Designing a minibinder against a Marinomonas HPt domain

The target is an HPt (histidine phosphotransfer) domain-containing protein from an unclassified Marinomonas, and the sequence used here may be just one domain of it.

Target sequence: MSELIDKKAITLLISQLGLAMVTEVVEAFVPDAQQNVLFLQTHWQMDQGKALRIKSHSLKSSSANIGFKQLSSLAKKLEECCLSNSEHEFNKHREELDELSQVLEASINELALMGLAQRKL

Starting binder, 91 residues: NLSARKERKIEELYREFDELSRKYNERFSIELFRMRVLLRQFEEMIEDVDDEDELDDYFAFFRFLLRIFRRFMRRFAASPGDDDEIERALR

Predicted starting complex, target first:
């Protein structure tokens, strides 16, 4: 099973910035991630490939830096196929695309149990 | 070219940080010290980065951190007990 949260990464941020600041960082990241997930899920069409790559790359990078490990992994798979010229390859990771919202929400809930996020419904 | 771009972007980050430091040093000296240490570590880390996309990602992340740092300072620079702009969920 893939780990939802990279606890080493987030523990390092806490050691460098303090708990209050990391909570602010997570709080700011979540709405941006939700927006990127929504864009990817609602605009997943081959003629949108360039925009899809920008959004998937941004989600992958920001997720990795903050320790949203599973979310970053899913975004990476989407980034790898979003410029494909073949419909088969473009939709290779459809299951991962459909899972983005659930993985993001599960990741937020895990951080909330650690005192670093508020649970959103 | 890549090295010059790194130097220019690092200088911009330090200018932004110095502006925050002058404004908030009296109340947030510990937080500013931590951020300065992190910025120095970041500068050392990117010396070894030779991939342009990876470099852009690191700068984007650090600018994001500075933005949140500025927001944090602004929120908590108000008088203790002034809650009109800030929720105290973190207390």
């Amino acid at each position: 099973m893939s780990e939802l949260i990279d606890k080493k990464a987030i523990t390092l941020l806490i050691s460098q910035l303090g708990l209050a600041m990391v909570t602010e960082v997570v709080e700011a990241f979540v709405p941006d991630a939700q927006q990127n997930v929504l864009f990817l899920q609602t605009h997943w069409q081959m003629d949108q490939g360039k925009a899809l790559r920008i959004k998937s790359h941004s989600l992958k990078s920001s997720s990795a830096n903050i320790g949203f490990k599973q979310l970053s992994s899913l975004a990476k798979k989407l980034e790898e196929c979003c410029l494909s010229n073949s419909e088969h390859e473009f939709n290779k990771h459809r299951e991962e695309l459909d899972e983005l919202s659930q993985v993001l929400e599960a990741s937020i809930n895990e951080l909330a149990l650690m005192g670093l996020a508020q649970r959103k419904l | 070219n890549l090295s010059a771009r790194k130097e220019r972007k690092i200088e911009e980050l330090y200018r932004e940080f110095d502006e925050l430091s002058r404004k908030y040093n009296e109340r947030f000296s510990i937080e500013l010290f931590r951020m300065r240490v992190l910025l120095r570590q970041f500068e050392e880390m990117i010396e070894d980065v030779d991939d342009e996309d990876e470099l852009d990602d690191y700068f984007a992340f650090f600018r994001f951190l500075l933005r949140i740092f500025r927001r944090f300072m602004r929120r908590f620079a108000a008088s203790p007990g002034d809650d009109d702009e800030i929720e105290r969920a973190l207390r």

The site is mostly helical. It includes the target's nonpolar L13, L17, M21, V25, A28 and F29, along with polar and charged residues such as Q16, E24, D32, R53, H57 and N65. The binder meets it with its second and third helices.

All structures and binding effects described here are model predictions, not experimental findings. Each mutant is made from the best design so far, called the parent, and compared with it. Mutations are always in the binder, and the residues they contact are the target's.

What happens with V37T and D53E, at two positions that have no steady contact with the target? The mutant ranks higher and becomes the parent. T37 still makes no steady contact, but the binder's E53 forms a salt bridge with the target's R53 and packs against H57. Glutamate's extra carbon probably supplies the reach, and the gain seems to outweigh the like charge of the target's nearby E79.

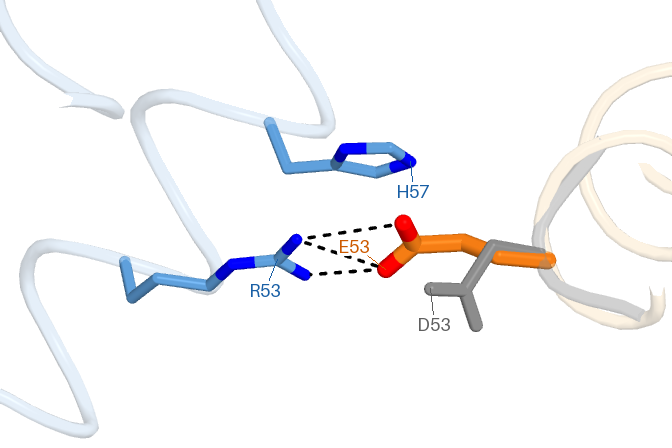
D53E beside the target's R53 and H57, with the old side chain gray, the new one orange and target residues blue. The close-ups each come from a single predicted structure, whose polar contacts are dashed; the description keeps to bonds found in a majority of the models.

The binder's R34 lies against L17, and its R75 forms a salt bridge with E24. What do R34M and R75A do? Predicted binding is far weaker, and the mutant has no reliable placement on the target. Alanine cannot make the salt bridge, a plausible cost, though the loss of R34 may matter too.

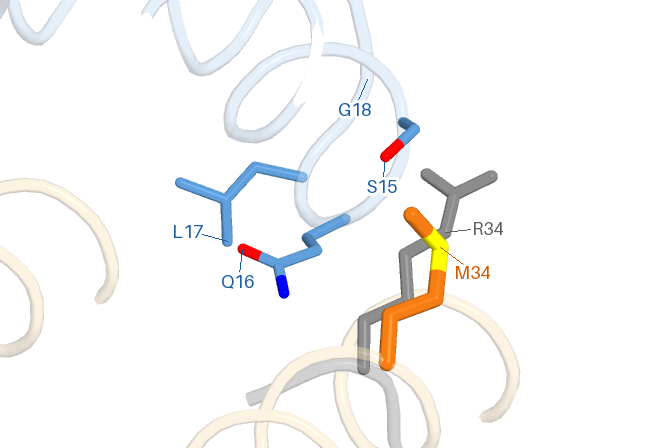
R34M with the target's S15, Q16, L17 and G18.

How does the design respond to R5L and R40E, where neither arginine steadily touches the target? It ranks about the same, and the parent stays. The new residues also make no steady contact, which probably explains why so much change in charge is tolerated.

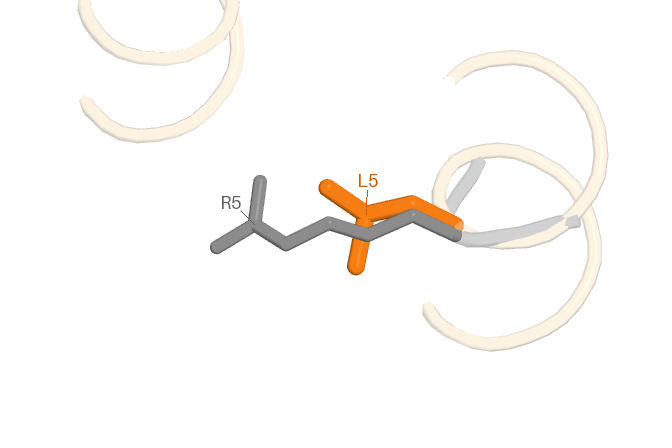
R5L, with no target residue close enough to draw.

The binder's D57 hydrogen-bonds to and packs against the target's H57, while F64 covers V25, A28 and F29. What follows from D57L and F64I? The pair is predicted to be severely damaging, leaving no dependable bound arrangement. Leucine cannot form the hydrogen bond, and isoleucine offers less surface than the ring. Either loss could be responsible.

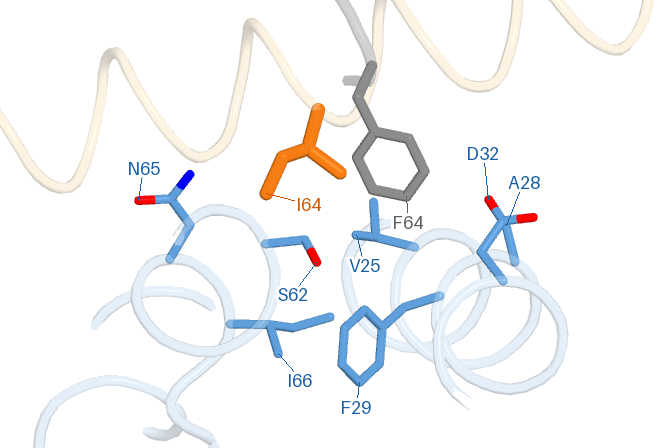
F64I among target residues including V25, A28 and F29.

What about E53Y and R75K, which replace the binder's salt-bridge partners for R53 and E24? This mutant ranks far lower. K75 still pairs with E24, but Y53 finds no steady contact, and the binder's D57 no longer packs against H57. Losing the acid opposite the target's R53 is the likelier cause.

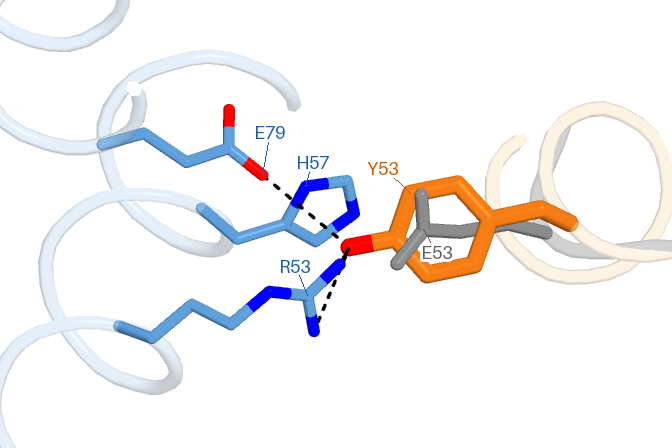
E53Y with the target's R53, H57 and E79.

The binder's M35 only grazes L17, whereas I68 rests on E24, V25 and A28. How do M35F and I68F fare? Predicted binding becomes much weaker, and the model cannot settle on a complex. A ring at the already well-packed position 68 may crowd the target's helix, although this pair alone cannot assign blame.

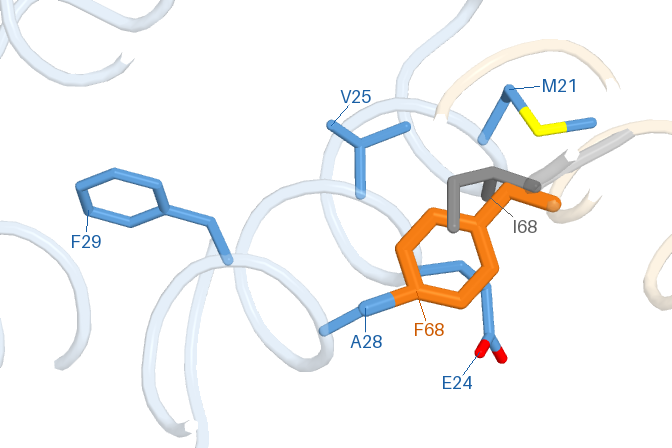
I68F facing the target's M21, E24, V25, A28 and F29.

What is the effect of F61R and F72N, when F61 packs against the target's N65 and F72 against M21 and E24? The mutant ranks far below the parent, with no trustworthy binding position. Both mutations put polar groups where nonpolar rings lay against the target, so lost hydrophobic packing is a reasonable inference.

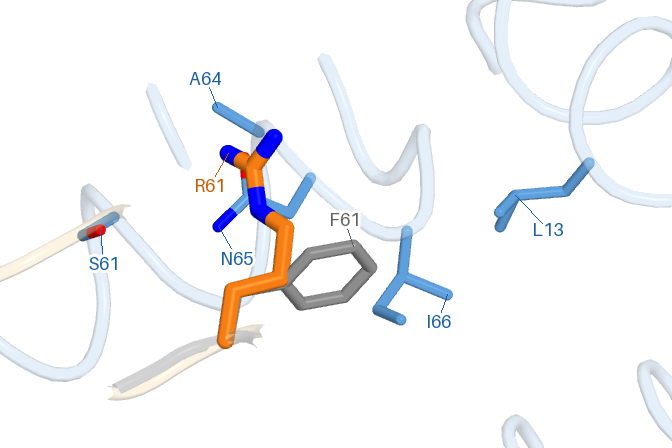
F61R, with the mutant laid onto the parent's pose, near target residues including S61, N65 and I66.

The binder's E53 contacts R53 and H57, and its R67 just brushes D32. Where do E53D and R67S leave the design? It ranks lower. D53 hardly reaches the target's R53, and S67 has no steady contact. A new hydrogen bond from the binder's Q41 to Q16 does not make up the difference. This supports the idea that position 53 needs glutamate's length.

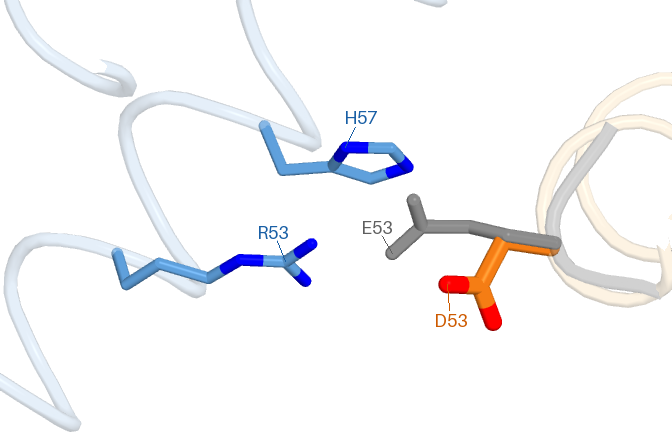
E53D beside the target's R53 and H57.

What comes of L38F and I68V, with L38 lying on Q16 and L17, and I68 on E24, V25 and A28? Together they are predicted to be advantageous, and both enter the new parent. F38 keeps the old contacts and extends to L13. V68 stays on E24 and V25 but gives up A28, which the binder's R71 now packs against. A larger residue at 38 and a smaller one at 68 may seat the helices better, though their contributions cannot be separated.

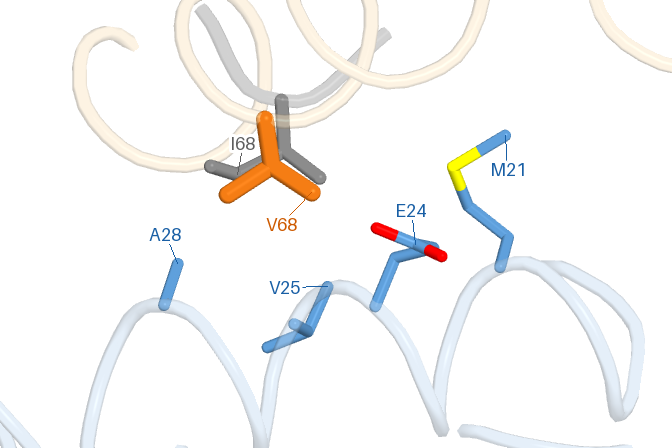
I68V with the target's M21, E24, V25 and A28.

The binder's F61 packs against the target's N65, and F76 has no steady partner. What do F61L and F76R change? The ranking barely moves, so the parent is kept. L61 still meets N65, R76 forms a salt bridge with E24, and the binder's R75 gains packing on E24. Leucine seems adequate at 61, and another arginine may add little where E24 already has partners.

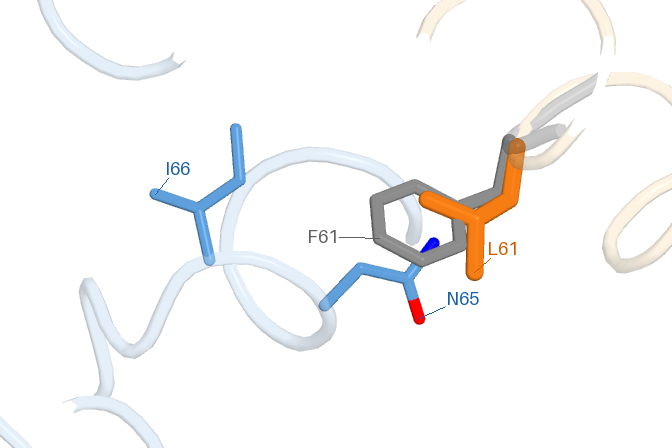
F61L near the target's N65 and I66.

In this parent, R67 forms a salt bridge with D32, while R71 forms one with E24 and packs on A28. How do R67K and R71V compare? Predicted binding is weaker. Neither new residue holds a steady contact, although the binder's V68 picks up M21. The lost salt bridges probably explain the drop, and lysine's positive charge does not preserve the link to D32.

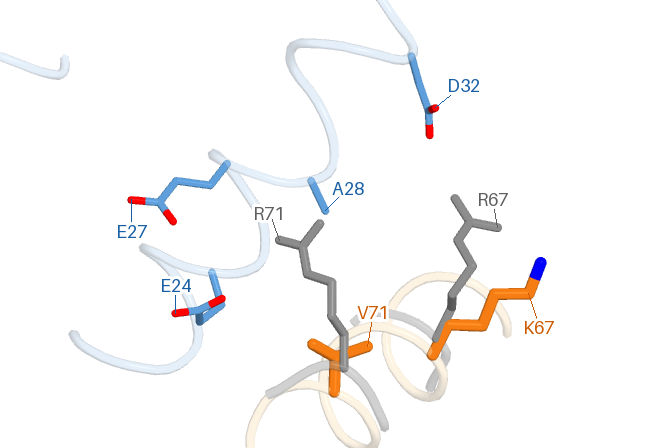
R71V and R67K opposite the target's E24, E27, A28 and D32.

What happens when M35F is paired with F69L, given that M35 skims L17 and F69 packs on M21? The mutant ranks higher, and both mutations are carried forward. F35 now packs against L17, L69 keeps M21, and the binder's V68 also reaches M21. The pair appears to fit this nonpolar patch more closely. Since F35 is accommodated here, suspicion for the earlier M35F and I68F result falls mainly on I68F.

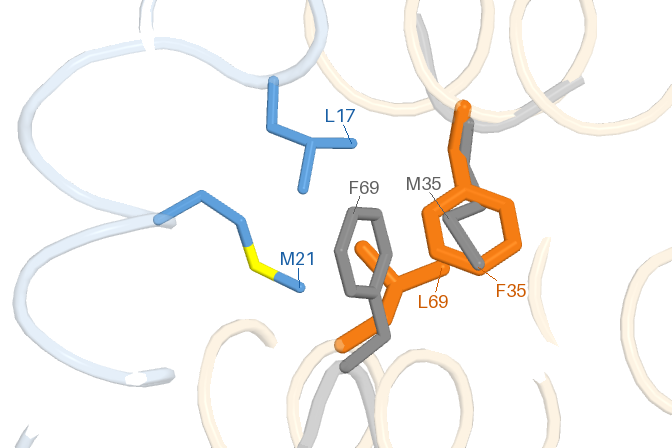
F69L and M35F with the target's L17 and M21.

The binder's F35 rests on L17, and D57 hydrogen-bonds to and packs against H57. What does enlarging both, with F35W and D57E, do? Predicted binding is much weaker. Yet W35 touches L17 and M21, and E57 keeps its contacts with the target's H57. The binder's F61 gains I66, while V68 loses M21. These contacts do not explain so large a drop, though the bigger side chains may strain the fit.

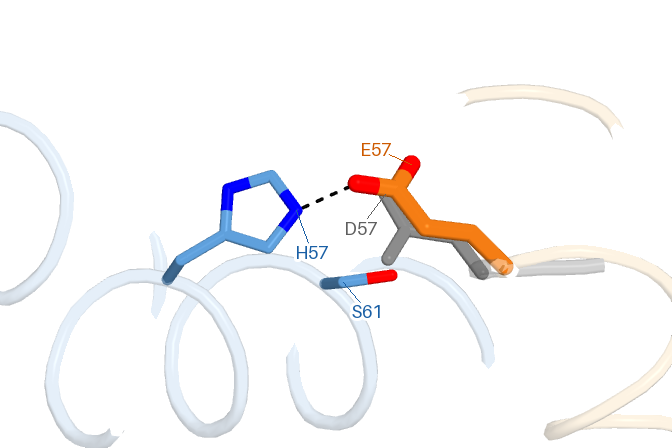
D57E beside the target's H57 and S61.

What results from F38I and L69F, where F38 spans L13, Q16 and L17, and L69 sits on M21? The mutant ranks lower. I38 no longer reaches L13. F69 still touches M21, but the binder's V68 loses that contact, and R71 loses both its salt bridge with E24 and its packing on A28. Less bulk at 38 and more at 69 may shift the binder on the site.

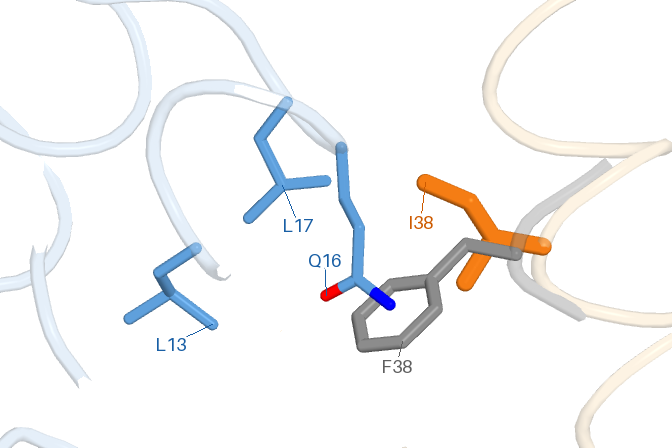
F38I with the target's L13, Q16 and L17.

How do L90A and R91N affect the design, at the binder's C-terminus, where neither residue has a steady target contact? They are predicted to be tolerated without benefit, and the parent stands. The replacements make no steady contact either, so this end probably has little role in the interface.

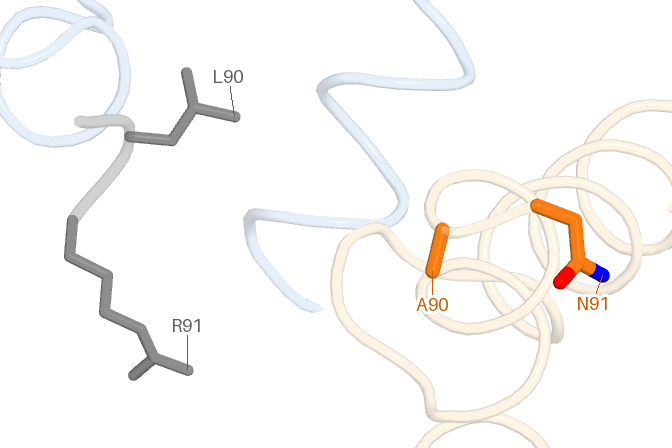
L90A and R91N, with the parent laid onto the mutant's pose and no target residue close enough to draw.

The binder's F72 packs on A20, M21 and E24, while L90 has no target partner. What about F72L with L90A? Predicted binding is essentially unchanged, and neither mutation is kept. L72 holds M21 and E24 but not A20, and A90 stays out of contact. The binder's F35 gains M21, and its L65 moves from V25 to M21. Leucine seems to suffice at 72, perhaps because neighboring side chains adjust.

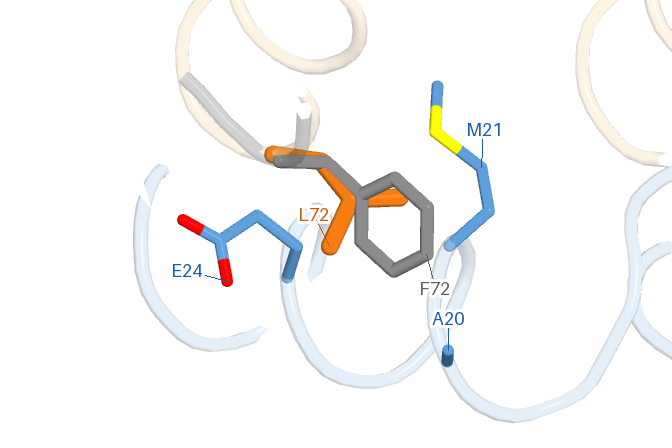
F72L against the target's A20, M21 and E24.

What do R34S and D57T bring, replacing the residue that lies along L17 and the one that hydrogen-bonds to H57? The mutant ranks far lower. S34 only grazes Q16, and T57 only brushes the target's H57, S61 and N65. Lost packing and the lost hydrogen bond could both contribute. Every mutant that alters binder position 34 or 57 drops sharply, although each carries a second mutation.

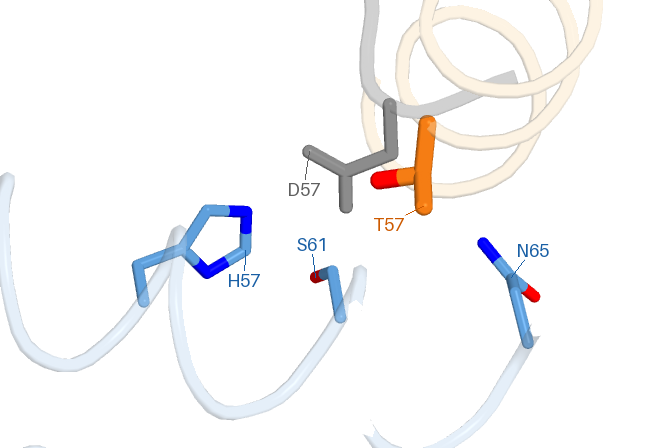
D57T near the target's H57, S61 and N65.

The best design overall is the parent made by M35F and F69L, which also carries V37T, L38F, D53E and I68V. It ranks far higher than the start, and its interface is predicted with confidence.

Final binder: NLSARKERKIEELYREFDELSRKYNERFSIELFRFRTFLRQFEEMIEDVDDEEELDDYFAFFRFLLRVLRRFMRRFAASPGDDDEIERALR

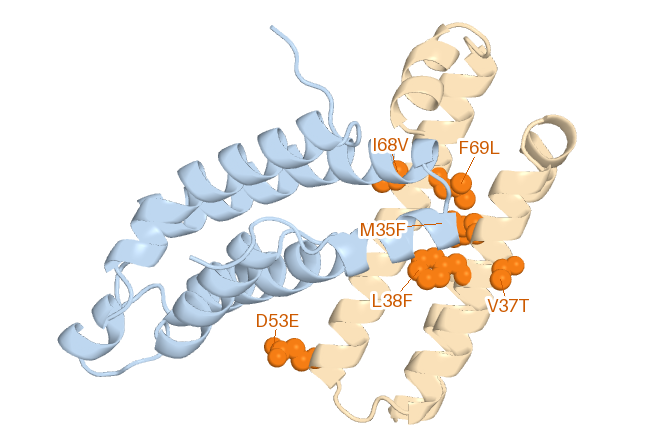
The final complex, with the target pale blue, the binder pale orange and the side chains that differ from the start as orange spheres.

The predictions favor a closely fitted nonpolar center. On the binder's second helix, F35 and F38 cover the target's L17, with F38 extending to L13 and Q16, and the long R34 also lies on L17. On the third helix, the smaller V68 and L69 meet M21, while F64 and L65 cover V25, with F64 reaching A28 and F29. Binder positions 61 and 72 accept phenylalanine or leucine.

Around that center, the predictions favor complementary polar side chains of the right length: glutamate at binder position 53 for the target's R53, aspartate at 57 for H57, and arginines at 67, 71 and 75 for the acidic D32, E24 and E27. They disfavor a ring at 68, tryptophan at 35, polar residues at 61 and 72, and replacing R34, F64, E53, D57 or the arginines facing those acids. Because the mutations come in pairs, these preferences are inferences from combined effects. Changes at binder positions 5, 40, 90 and 91, which make no steady contact, bring no predicted gain.